Engineer: The site centres on a target lysine ringed by acidic side chains from a 70-residue minibinder. The target is a putative pre-16S rRNA nuclease from Alphaproteobacteria.

Target sequence: MMINDSKQFREIIPLKNSIIGLDLGKKRIGVAVSDINQKVASPYLVIENKKFAEIVSIIQNIIVERNICAIIIGDPINMDGSIGPKSQSSKTFMNNLSKIVNIPILLWDERLSTVYAEKTLLEADLSRKKRKKIIDKIAASVILQGFLDFLNTS

Starting binder sequence: MTPAEPEERKYRFLRMIIYFLLDDLKRKGIPLDGEEEALYRWLRRKKREWAKDPLFREFIDAFRELQAAR

Folding the sequences together gives this model.
């Protein structure tokens, strides 16, 4: 089930279940999960070099094991608000995933979350290489946490 | 006119996520390099200050419960 409106999406999510966040990369997909009360997001795993069918199988196993009620996929919109190739690819992935999983899926605008992550690591005086390594590990969590903050303040 | 309060909340959540990542590595016996260790110590000091706020204590407790469930 695809829903493009975050307000409508909020209305159909159960109050007590974990949520998956996905960061769709070129070679890897970062996976984050929330706690059952939907307060915090944590890195869960990284799926590397897998075909779509294998990715879906892994996601389905997590859905069952962690009682997942919804999926948030980061939407890599260009900073000026325009839709680029990465955002189109993310929409295609969401559409294909929605044909197989029966829980709600939402694309979530990730533009501001990335800026805050980079700024924080710069303030901590990390090298560019180390900043990228850490950001890659937490990106799915940052995306999901942005959505959780929306749920808990709207 | 100061955007500090909304930005500060986002920075606190983000820093908490990073702290959790690094703390999880240490708990699993995976060594942190020098840059990561410095970051971890810096974030730990910030977490102590945030924990004085009851709202962020709840978030820290939720992180610990989620970390333990993995």
């Amino acid at each position: 089930m695809m829903i493009n409106d975050s307000k409508q999406f909020r209305e159909i999510i159960p109050l007590k279940n974990s949520i998956i966040g996905l960061d769709l990369g070129k070679k890897r997909i970062g996976v984050a999960v929330s706690d059952i009360n939907q307060k915090v997001a944590s890195p869960y795993l990284v799926i590397e070099n897998k075909k779509f069918a294998e990715i879906v199988s892994i996601i389905q196993n997590i859905i069952v094991e962690r009682n997942i009620c919804a999926i948030i996929i980061g939407d890599p919109i260009n900073m000026d608000g325009s839709i680029g190739p990465k955002s189109q690819s993310s929409k295609t992935f969401m559409n294909n995933l929605s044909k197989i999983v029966n829980i709600p899926i939402l694309l979530w605008d990730e533009r501001l979350s990335t800026v805050y992550a980079e700024k924080t690591l710069l303030e901590a005086d990390l090298s560019r290489k180390k900043r990228k390594k850490i950001i890659d590990k937490i990106a799915a969590s940052v995306i999901l946490q942005g959505f959780l903050d929306f749920l808990n303040t709207s | 006119m100061t955007p500090a309060e909304p930005e500060e909340r986002k920075y606190r959540f983000l820093r908490m996520i990073i702290y959790f990542l690094l703390d999880d590595l240490k708990r699993k016996g995976i060594p942190l390099d020098g840059e990561e260790e410095a970051l971890y110590r810096w974030l730990r000091r910030k977490k102590r200050e945030w924990a004085k706020d009851p709202l962020f204590r709840e978030f820290i407790d939720a992180f610990r419960e989620l970390q333990a469930a993995r």

How do the two fit together?

Analyst: Every structure and outcome here is a computed prediction, and none comes from an experiment. That lysine is the target's K130, met by the binder's D33, E35 and E36 around the start of helix 2. Binder helix 1 lies along the target helices bearing Y116 and I138, while helix 3 reaches the strands and loop around target V40. This starting design is the first running best, and each candidate is made from, and compared with, the running best of the moment.

Engineer: What happens with Y11W in helix 1 and E36Q in helix 2?

Analyst: That candidate is expected to be a weaker binder. Binder Y11 rests against target Y116 and hydrogen bonds to K119, while binder E36 forms a salt bridge with target K130. The edits remove a hydroxyl and a negative charge. Either loss could matter, but the candidate has no reliable pose to inspect.

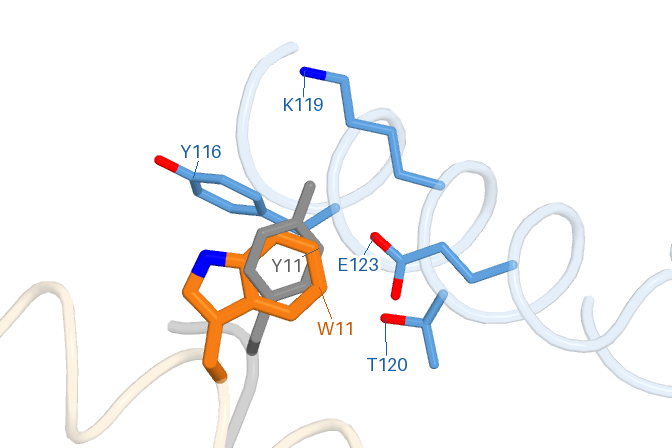
Y11W beside target Y116, K119, T120 and E123, with the old side chain gray, the new one orange and target residues blue. The close-ups each come from a single predicted structure, whose polar contacts are dashed; the text goes by what most predictions agree on, which may be fewer bonds.

Engineer: And E36P together with F63Y in helix 3?

Analyst: A much weaker binder is expected, and its placement is uncertain. Proline cannot keep the salt bridge to target K130 and may distort helix 2. Tyrosine adds a polar group where binder F63 meets the nonpolar target V40. The two effects cannot be separated.

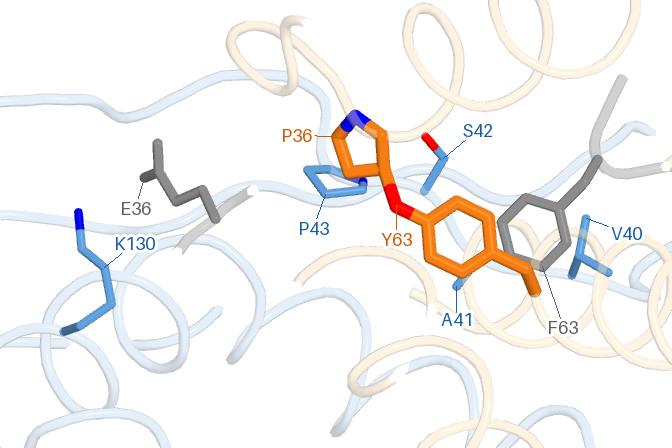
F63Y and E36P overlaid on the earlier pose, near target V40, S42 and K130.

Engineer: How about I17H in helix 1 with E35L in helix 2?

Analyst: This too is expected to be a far weaker binder. Binder I17 nestles among target I138, S141 and Q145, and binder E35 hydrogen bonds to both the backbone and side chain of target S127. The new contacts are unresolved, but histidine is more polar than isoleucine, and a leucine side chain cannot make those bonds.

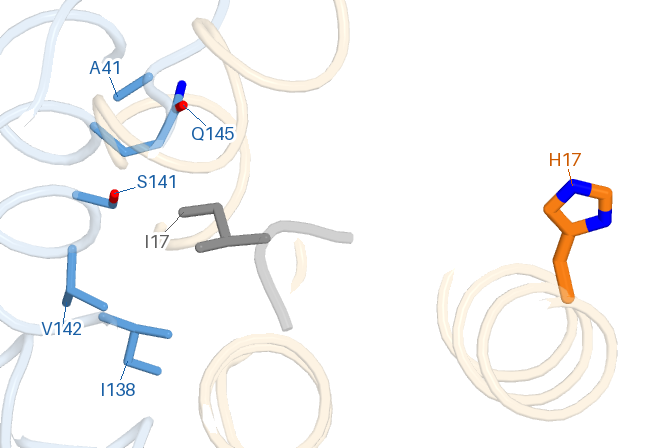
I17H overlaid on the earlier pose, among target I138, S141, V142 and Q145.

Engineer: Suppose both edits fall in helix 2, E35S and L39A.

Analyst: The expectation is a weaker binder. Serine may be too short to reach target S127 as glutamate does, and alanine probably gives up leucine's nonpolar contact with target L126. Without a dependable pose, both remain inferences.

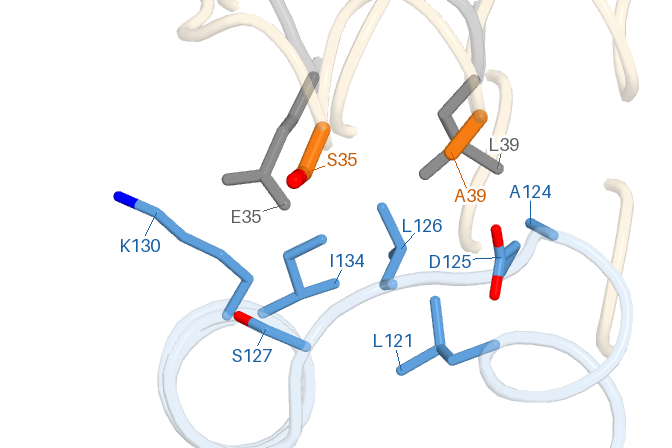
E35S and L39A with target L121, L126, S127 and K130.

Engineer: What does L21I do on its own, in helix 1?

Analyst: It is expected to give a weaker binder. Binder L21 lies against target K137 and I138. Isoleucine has the same size but branches closer to the backbone, so shape may matter here, although the candidate cannot be placed well enough to confirm that.

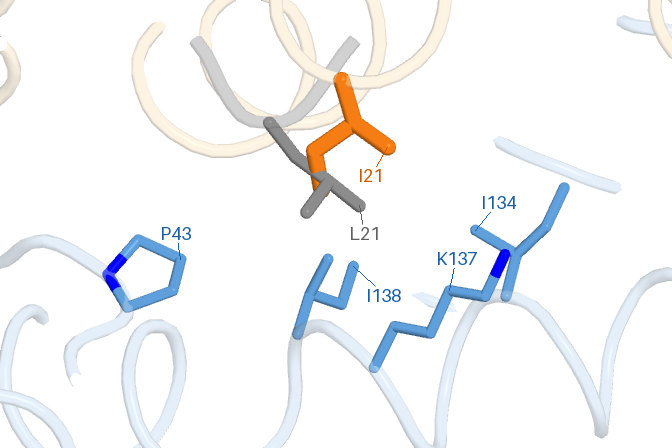
L21I next to target I134, K137 and I138.

Engineer: And E7S, near the start of that helix?

Analyst: Predicted binding is about the same. Serine touches target Y116 as glutamate does, which suggests that this contact does not need the charge. The starting design remains the running best.

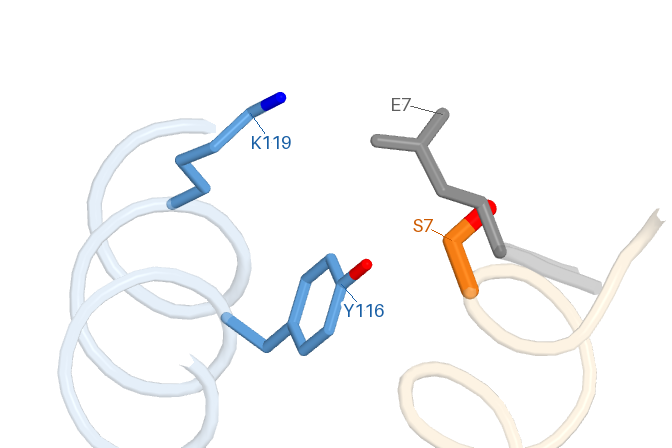
E7S beside target Y116 and K119.

Engineer: Further along helix 1, what about R15S?

Analyst: This candidate is expected to be a much stronger binder, and it becomes the running best. Arginine's salt bridge with target E123 disappears, and serine only grazes target T120, so the local contacts do not explain the gain. Elsewhere, binder R9 picks up a salt bridge with target D149, and binder Y11 gains target T120 while losing its Y116 contact and K119 hydrogen bond. Removing a long side chain may let the helix settle differently.

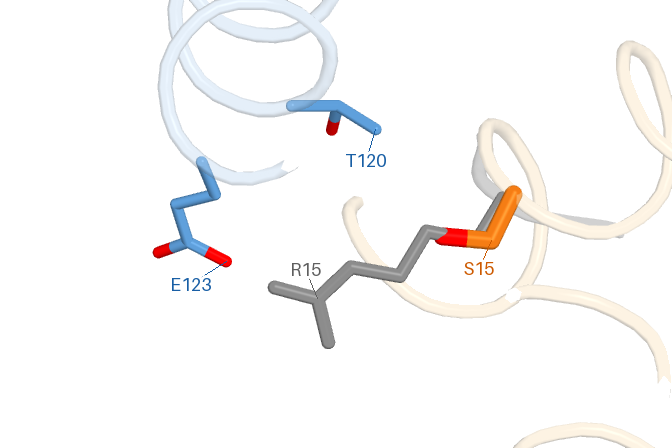
R15S with target T120 and E123.

Engineer: With S15 carried forward, how do F63T and L66F fare in helix 3?

Analyst: Together they are expected to make a much weaker binder. Threonine still reaches target V40. At binder position 66, phenylalanine keeps target S34, D35 and S42 and adds V33, but loses V40 and A41. Shrinking one side chain while enlarging its neighbour may spoil the fit, though neither edit can be singled out.

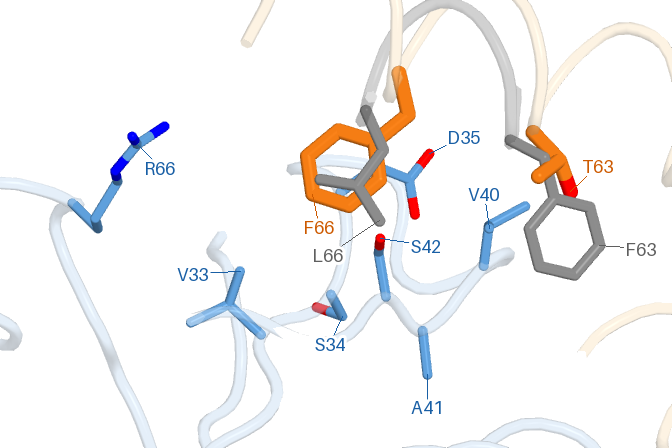
L66F and F63T against target V33, S34, D35, V40 and S42.

Engineer: Back in helix 2, what comes of E36Y?

Analyst: A far weaker binder is the prediction. Tyrosine still touches target K130 and adds L126 and I134, but the salt bridge is gone. Binder E35 forms one with that lysine instead, apparently without making up the loss. Charge at position 36 seems worth more than extra surface contact.

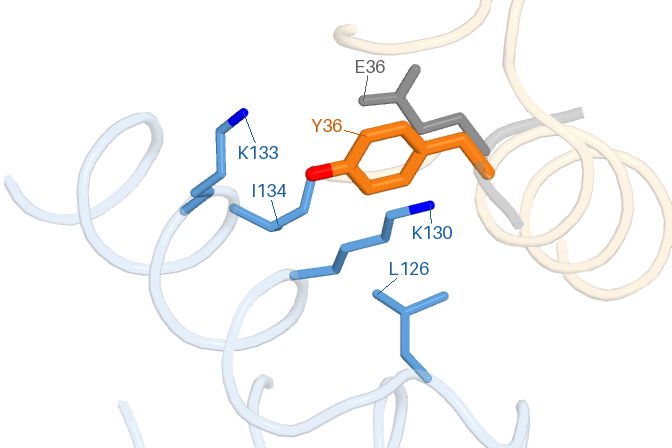
E36Y among target L126, K130, K133 and I134.

Engineer: What about R9Q in helix 1?

Analyst: It is expected to be a weaker binder. Arginine pairs with target D149 in the running best, whereas neutral glutamine finds no lasting partner. That suggests a positive charge near this aspartate is useful.

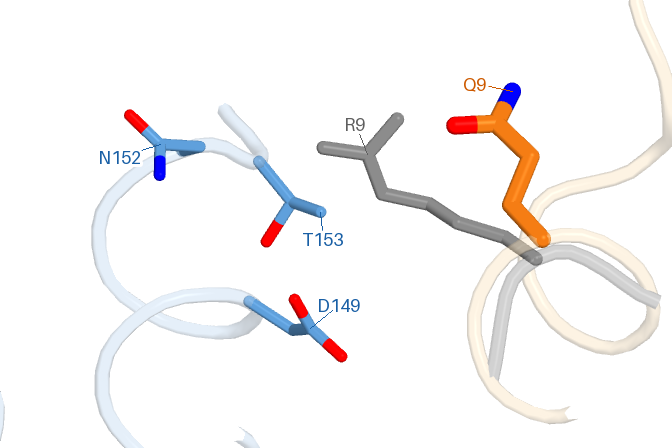
R9Q near target D149, N152 and T153.

Engineer: And L66K alone, in helix 3?

Analyst: Expect a much weaker binder. Lysine retains most of leucine's neighbours and even hydrogen bonds to target S42 and the backbone of V33. A plausible reason is that those bonds do not repay the cost of pulling a charged group out of water into a spot that suits leucine.

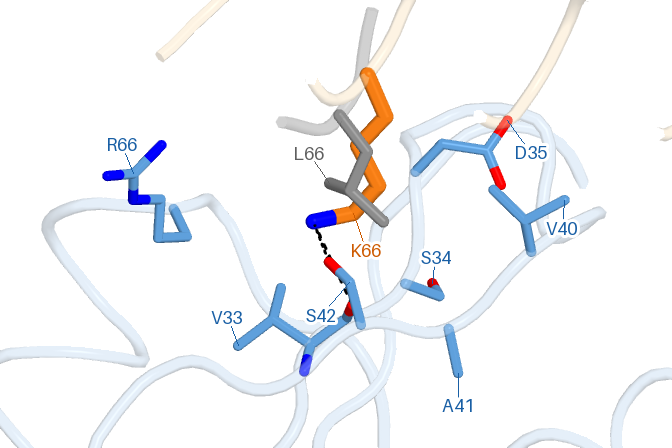
L66K with target V33, S34, D35, V40 and S42.

Engineer: How does L14R in helix 1 do with R70Q at the binder's tail?

Analyst: The pair is expected to yield a much stronger binder, so both edits join the running best. Like leucine, R14 lies against target Y116 and A117, but it also reaches Q145 and forms a salt bridge with D149, replacing the one from binder R9. Binder Q70 stays beside target Y44 and loses a hydrogen bond to the P43 backbone. Arginine's long stem and charged tip look well suited to position 14, but neither edit appears alone, so the credit is shared.

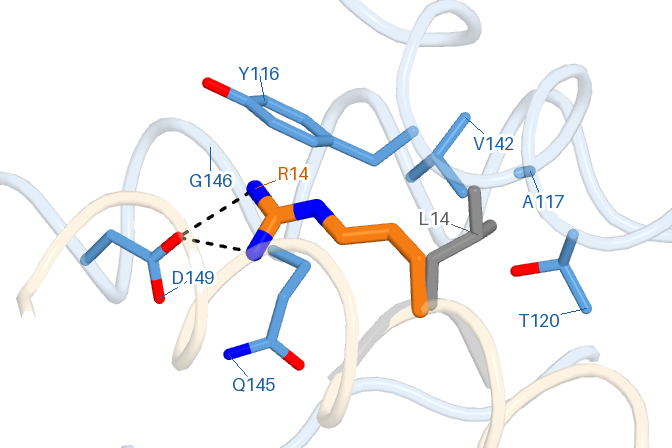
L14R alongside target Y116, A117, Q145 and D149.

Engineer: On that background, what does E36R do in helix 2?

Analyst: It is expected to produce a far weaker binder. A positive side chain replaces the acid paired with target K130. No trustworthy pose emerges, but a lost salt bridge fits all the substitutions at this position so far, and here repulsion may add to it.

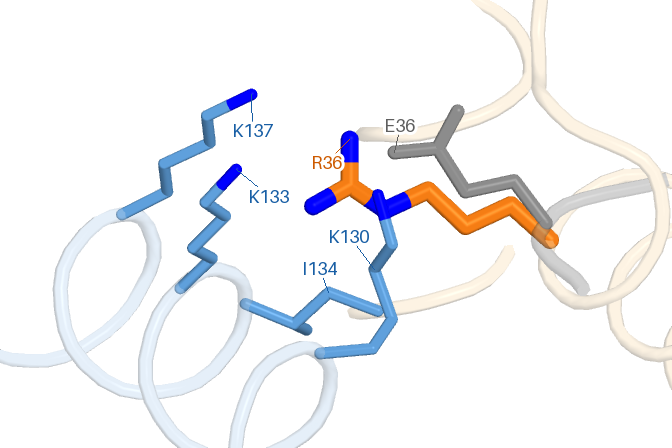
E36R overlaid on the earlier pose, near target K130, K133, I134 and K137.

Engineer: Take K10Q in helix 1 with L66A in helix 3.

Analyst: That should be a weaker binder, by prediction. Glutamine preserves lysine's contact with target Y116. Alanine keeps only target D35, letting go of S34, V40 and S42. Lost packing is a reasonable explanation, although the charge removed at position 10 may contribute.

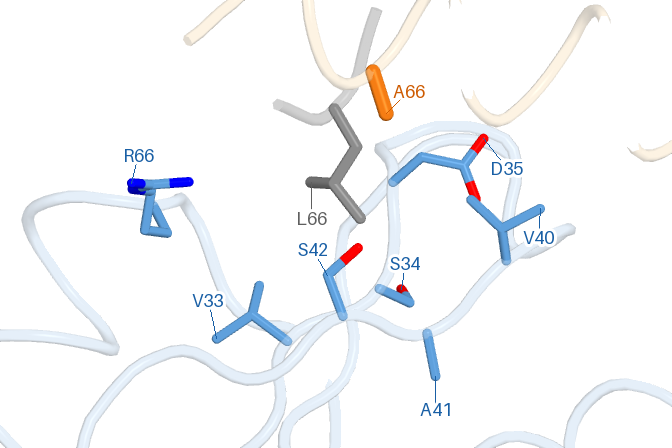
L66A facing target S34, D35, V40 and S42.

Engineer: What about I18D, in the middle of helix 1?

Analyst: The candidate is expected to be a much weaker binder, with no settled pose. Binder I18 occupies a largely nonpolar patch formed by target A117, T120, L121, I134 and I138. Aspartate would probably bury a charge there while giving up hydrophobic contact.

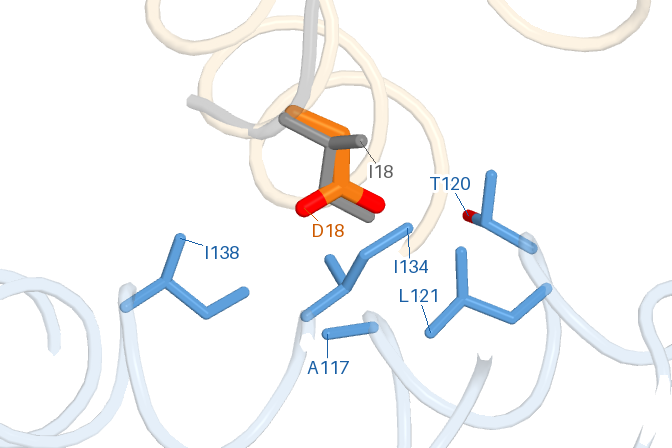
I18D overlaid on the earlier pose, amid target A117, T120, L121, I134 and I138.

Engineer: And I18R combined with L66W in helix 3?

Analyst: Again a far weaker binder is expected. Arginine brings the opposite charge to the same nonpolar patch, and tryptophan may be too bulky for leucine's place by target V40 and S42. The binder's position is unclear, and either edit could be responsible.

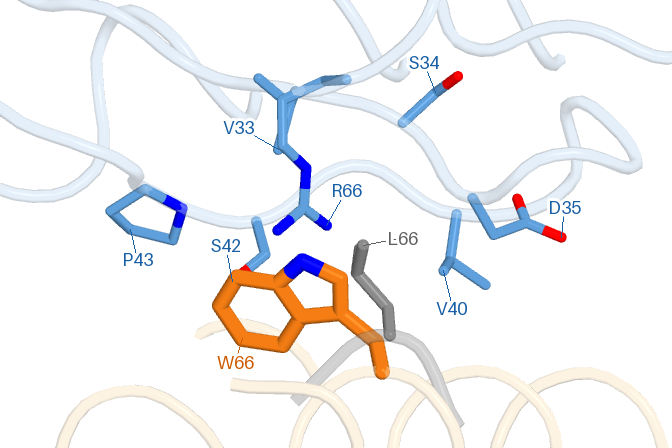
L66W overlaid on the earlier pose, by target S34, D35, V40 and S42.

Engineer: How do E35A and L39M turn out in helix 2?

Analyst: They are expected to leave a much weaker binder. Alanine cannot supply glutamate's hydrogen bonds to target S127, and flexible methionine may fit target L121 and L126 less neatly than leucine. The new contacts cannot be read with confidence, so the cause stays open.

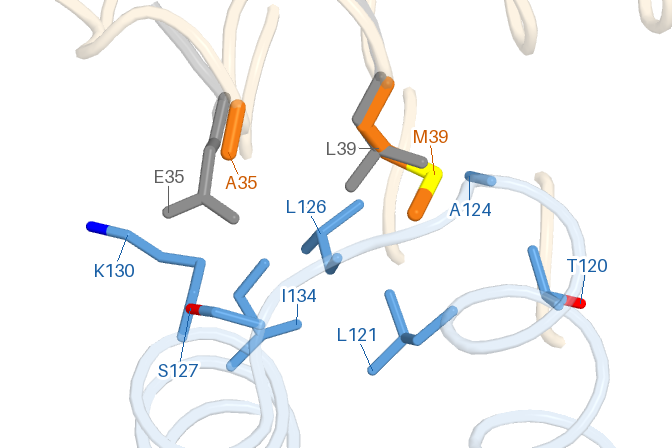
L39M and E35A overlaid on the earlier pose, with target L121, L126, S127 and K130.

Engineer: What follows from F59T in helix 3?

Analyst: A stronger binder is expected, and the edit is kept in the running best. Phenylalanine contacts target V40 and Q145, while threonine merely brushes V40. Binder F13 now meets target V40, and binder L21 gains target I138. The smaller residue may make room for helix 1 to seat itself.

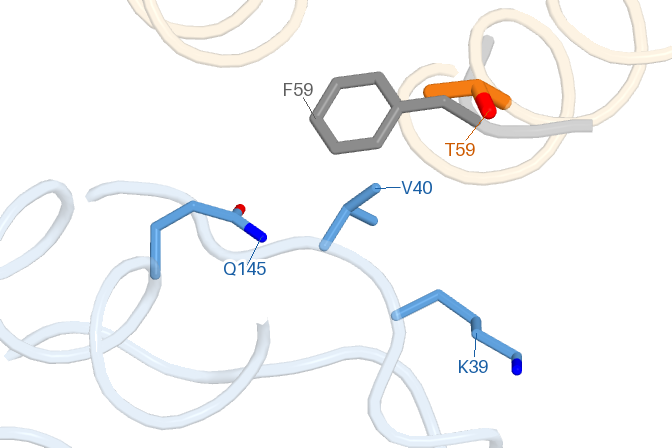
F59T near target K39, V40 and Q145.

Engineer: And W42K in helix 2?

Analyst: That candidate is expected to be a far weaker binder. Tryptophan's broad ring covers target E123 and A124. Lysine could in principle pair with the glutamate, but no reliable pose supports that, and losing the ring probably costs more.

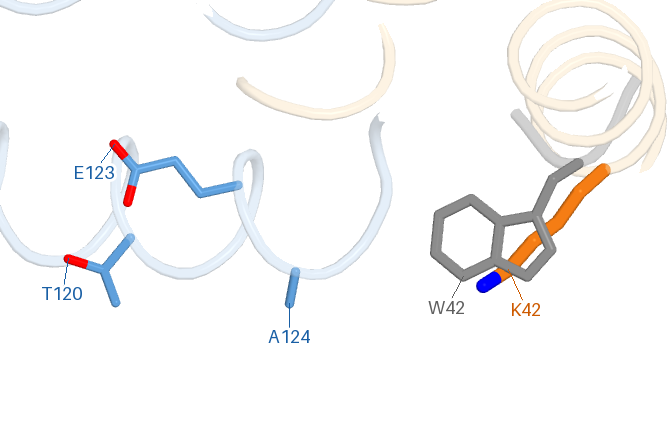
W42K beside target T120, E123 and A124.

Engineer: Which design comes out best overall?

Analyst: The one carrying L14R, R15S, F59T and R70Q. It is expected to be a much stronger binder than the start, and its interface is predicted with confidence.

Final binder sequence: MTPAEPEERKYRFRSMIIYFLLDDLKRKGIPLDGEEEALYRWLRRKKREWAKDPLFRETIDAFRELQAAQ

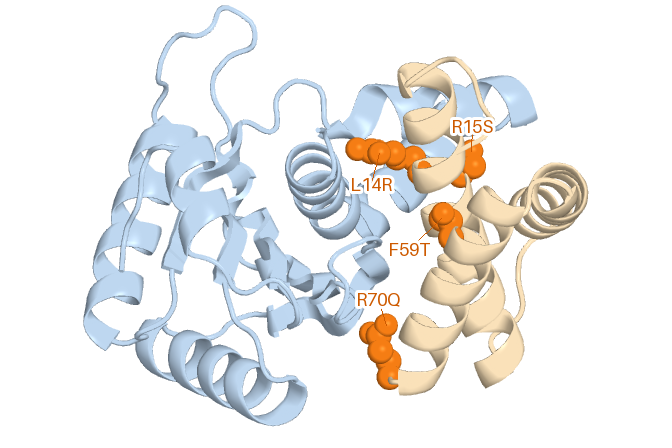
The whole final complex, with the target pale blue, the binder pale orange and side chains that differ from the start as orange spheres.

Engineer: So what does this target want from a binder?

Analyst: The predictions favor a nonpolar middle with matched charges at its edges. On helix 1, binder I18 fills the patch around target L121 and I138, flanked by binder I17 and L21. Binder W42 covers target A124, and binder L66 offers a medium-sized hydrophobic side chain by target V40 and S42. At one edge, target K130 calls for an acid at binder position 36, with binder E35 bonding to target S127 and binder L39 against target L126. At the other, target D149 pairs with binder R9 and R14 in the final model. The cases for R14, I17, E35 and L39 rest on paired edits, so they are less certain.

Small polar residues are favored over the original large ones at binder positions 15 and 59, even at the price of direct contacts. The predictions argue against a charge at 18 or 66, removing the acid at 36, swapping leucine for isoleucine at 21, and trading the ring at 42 for lysine.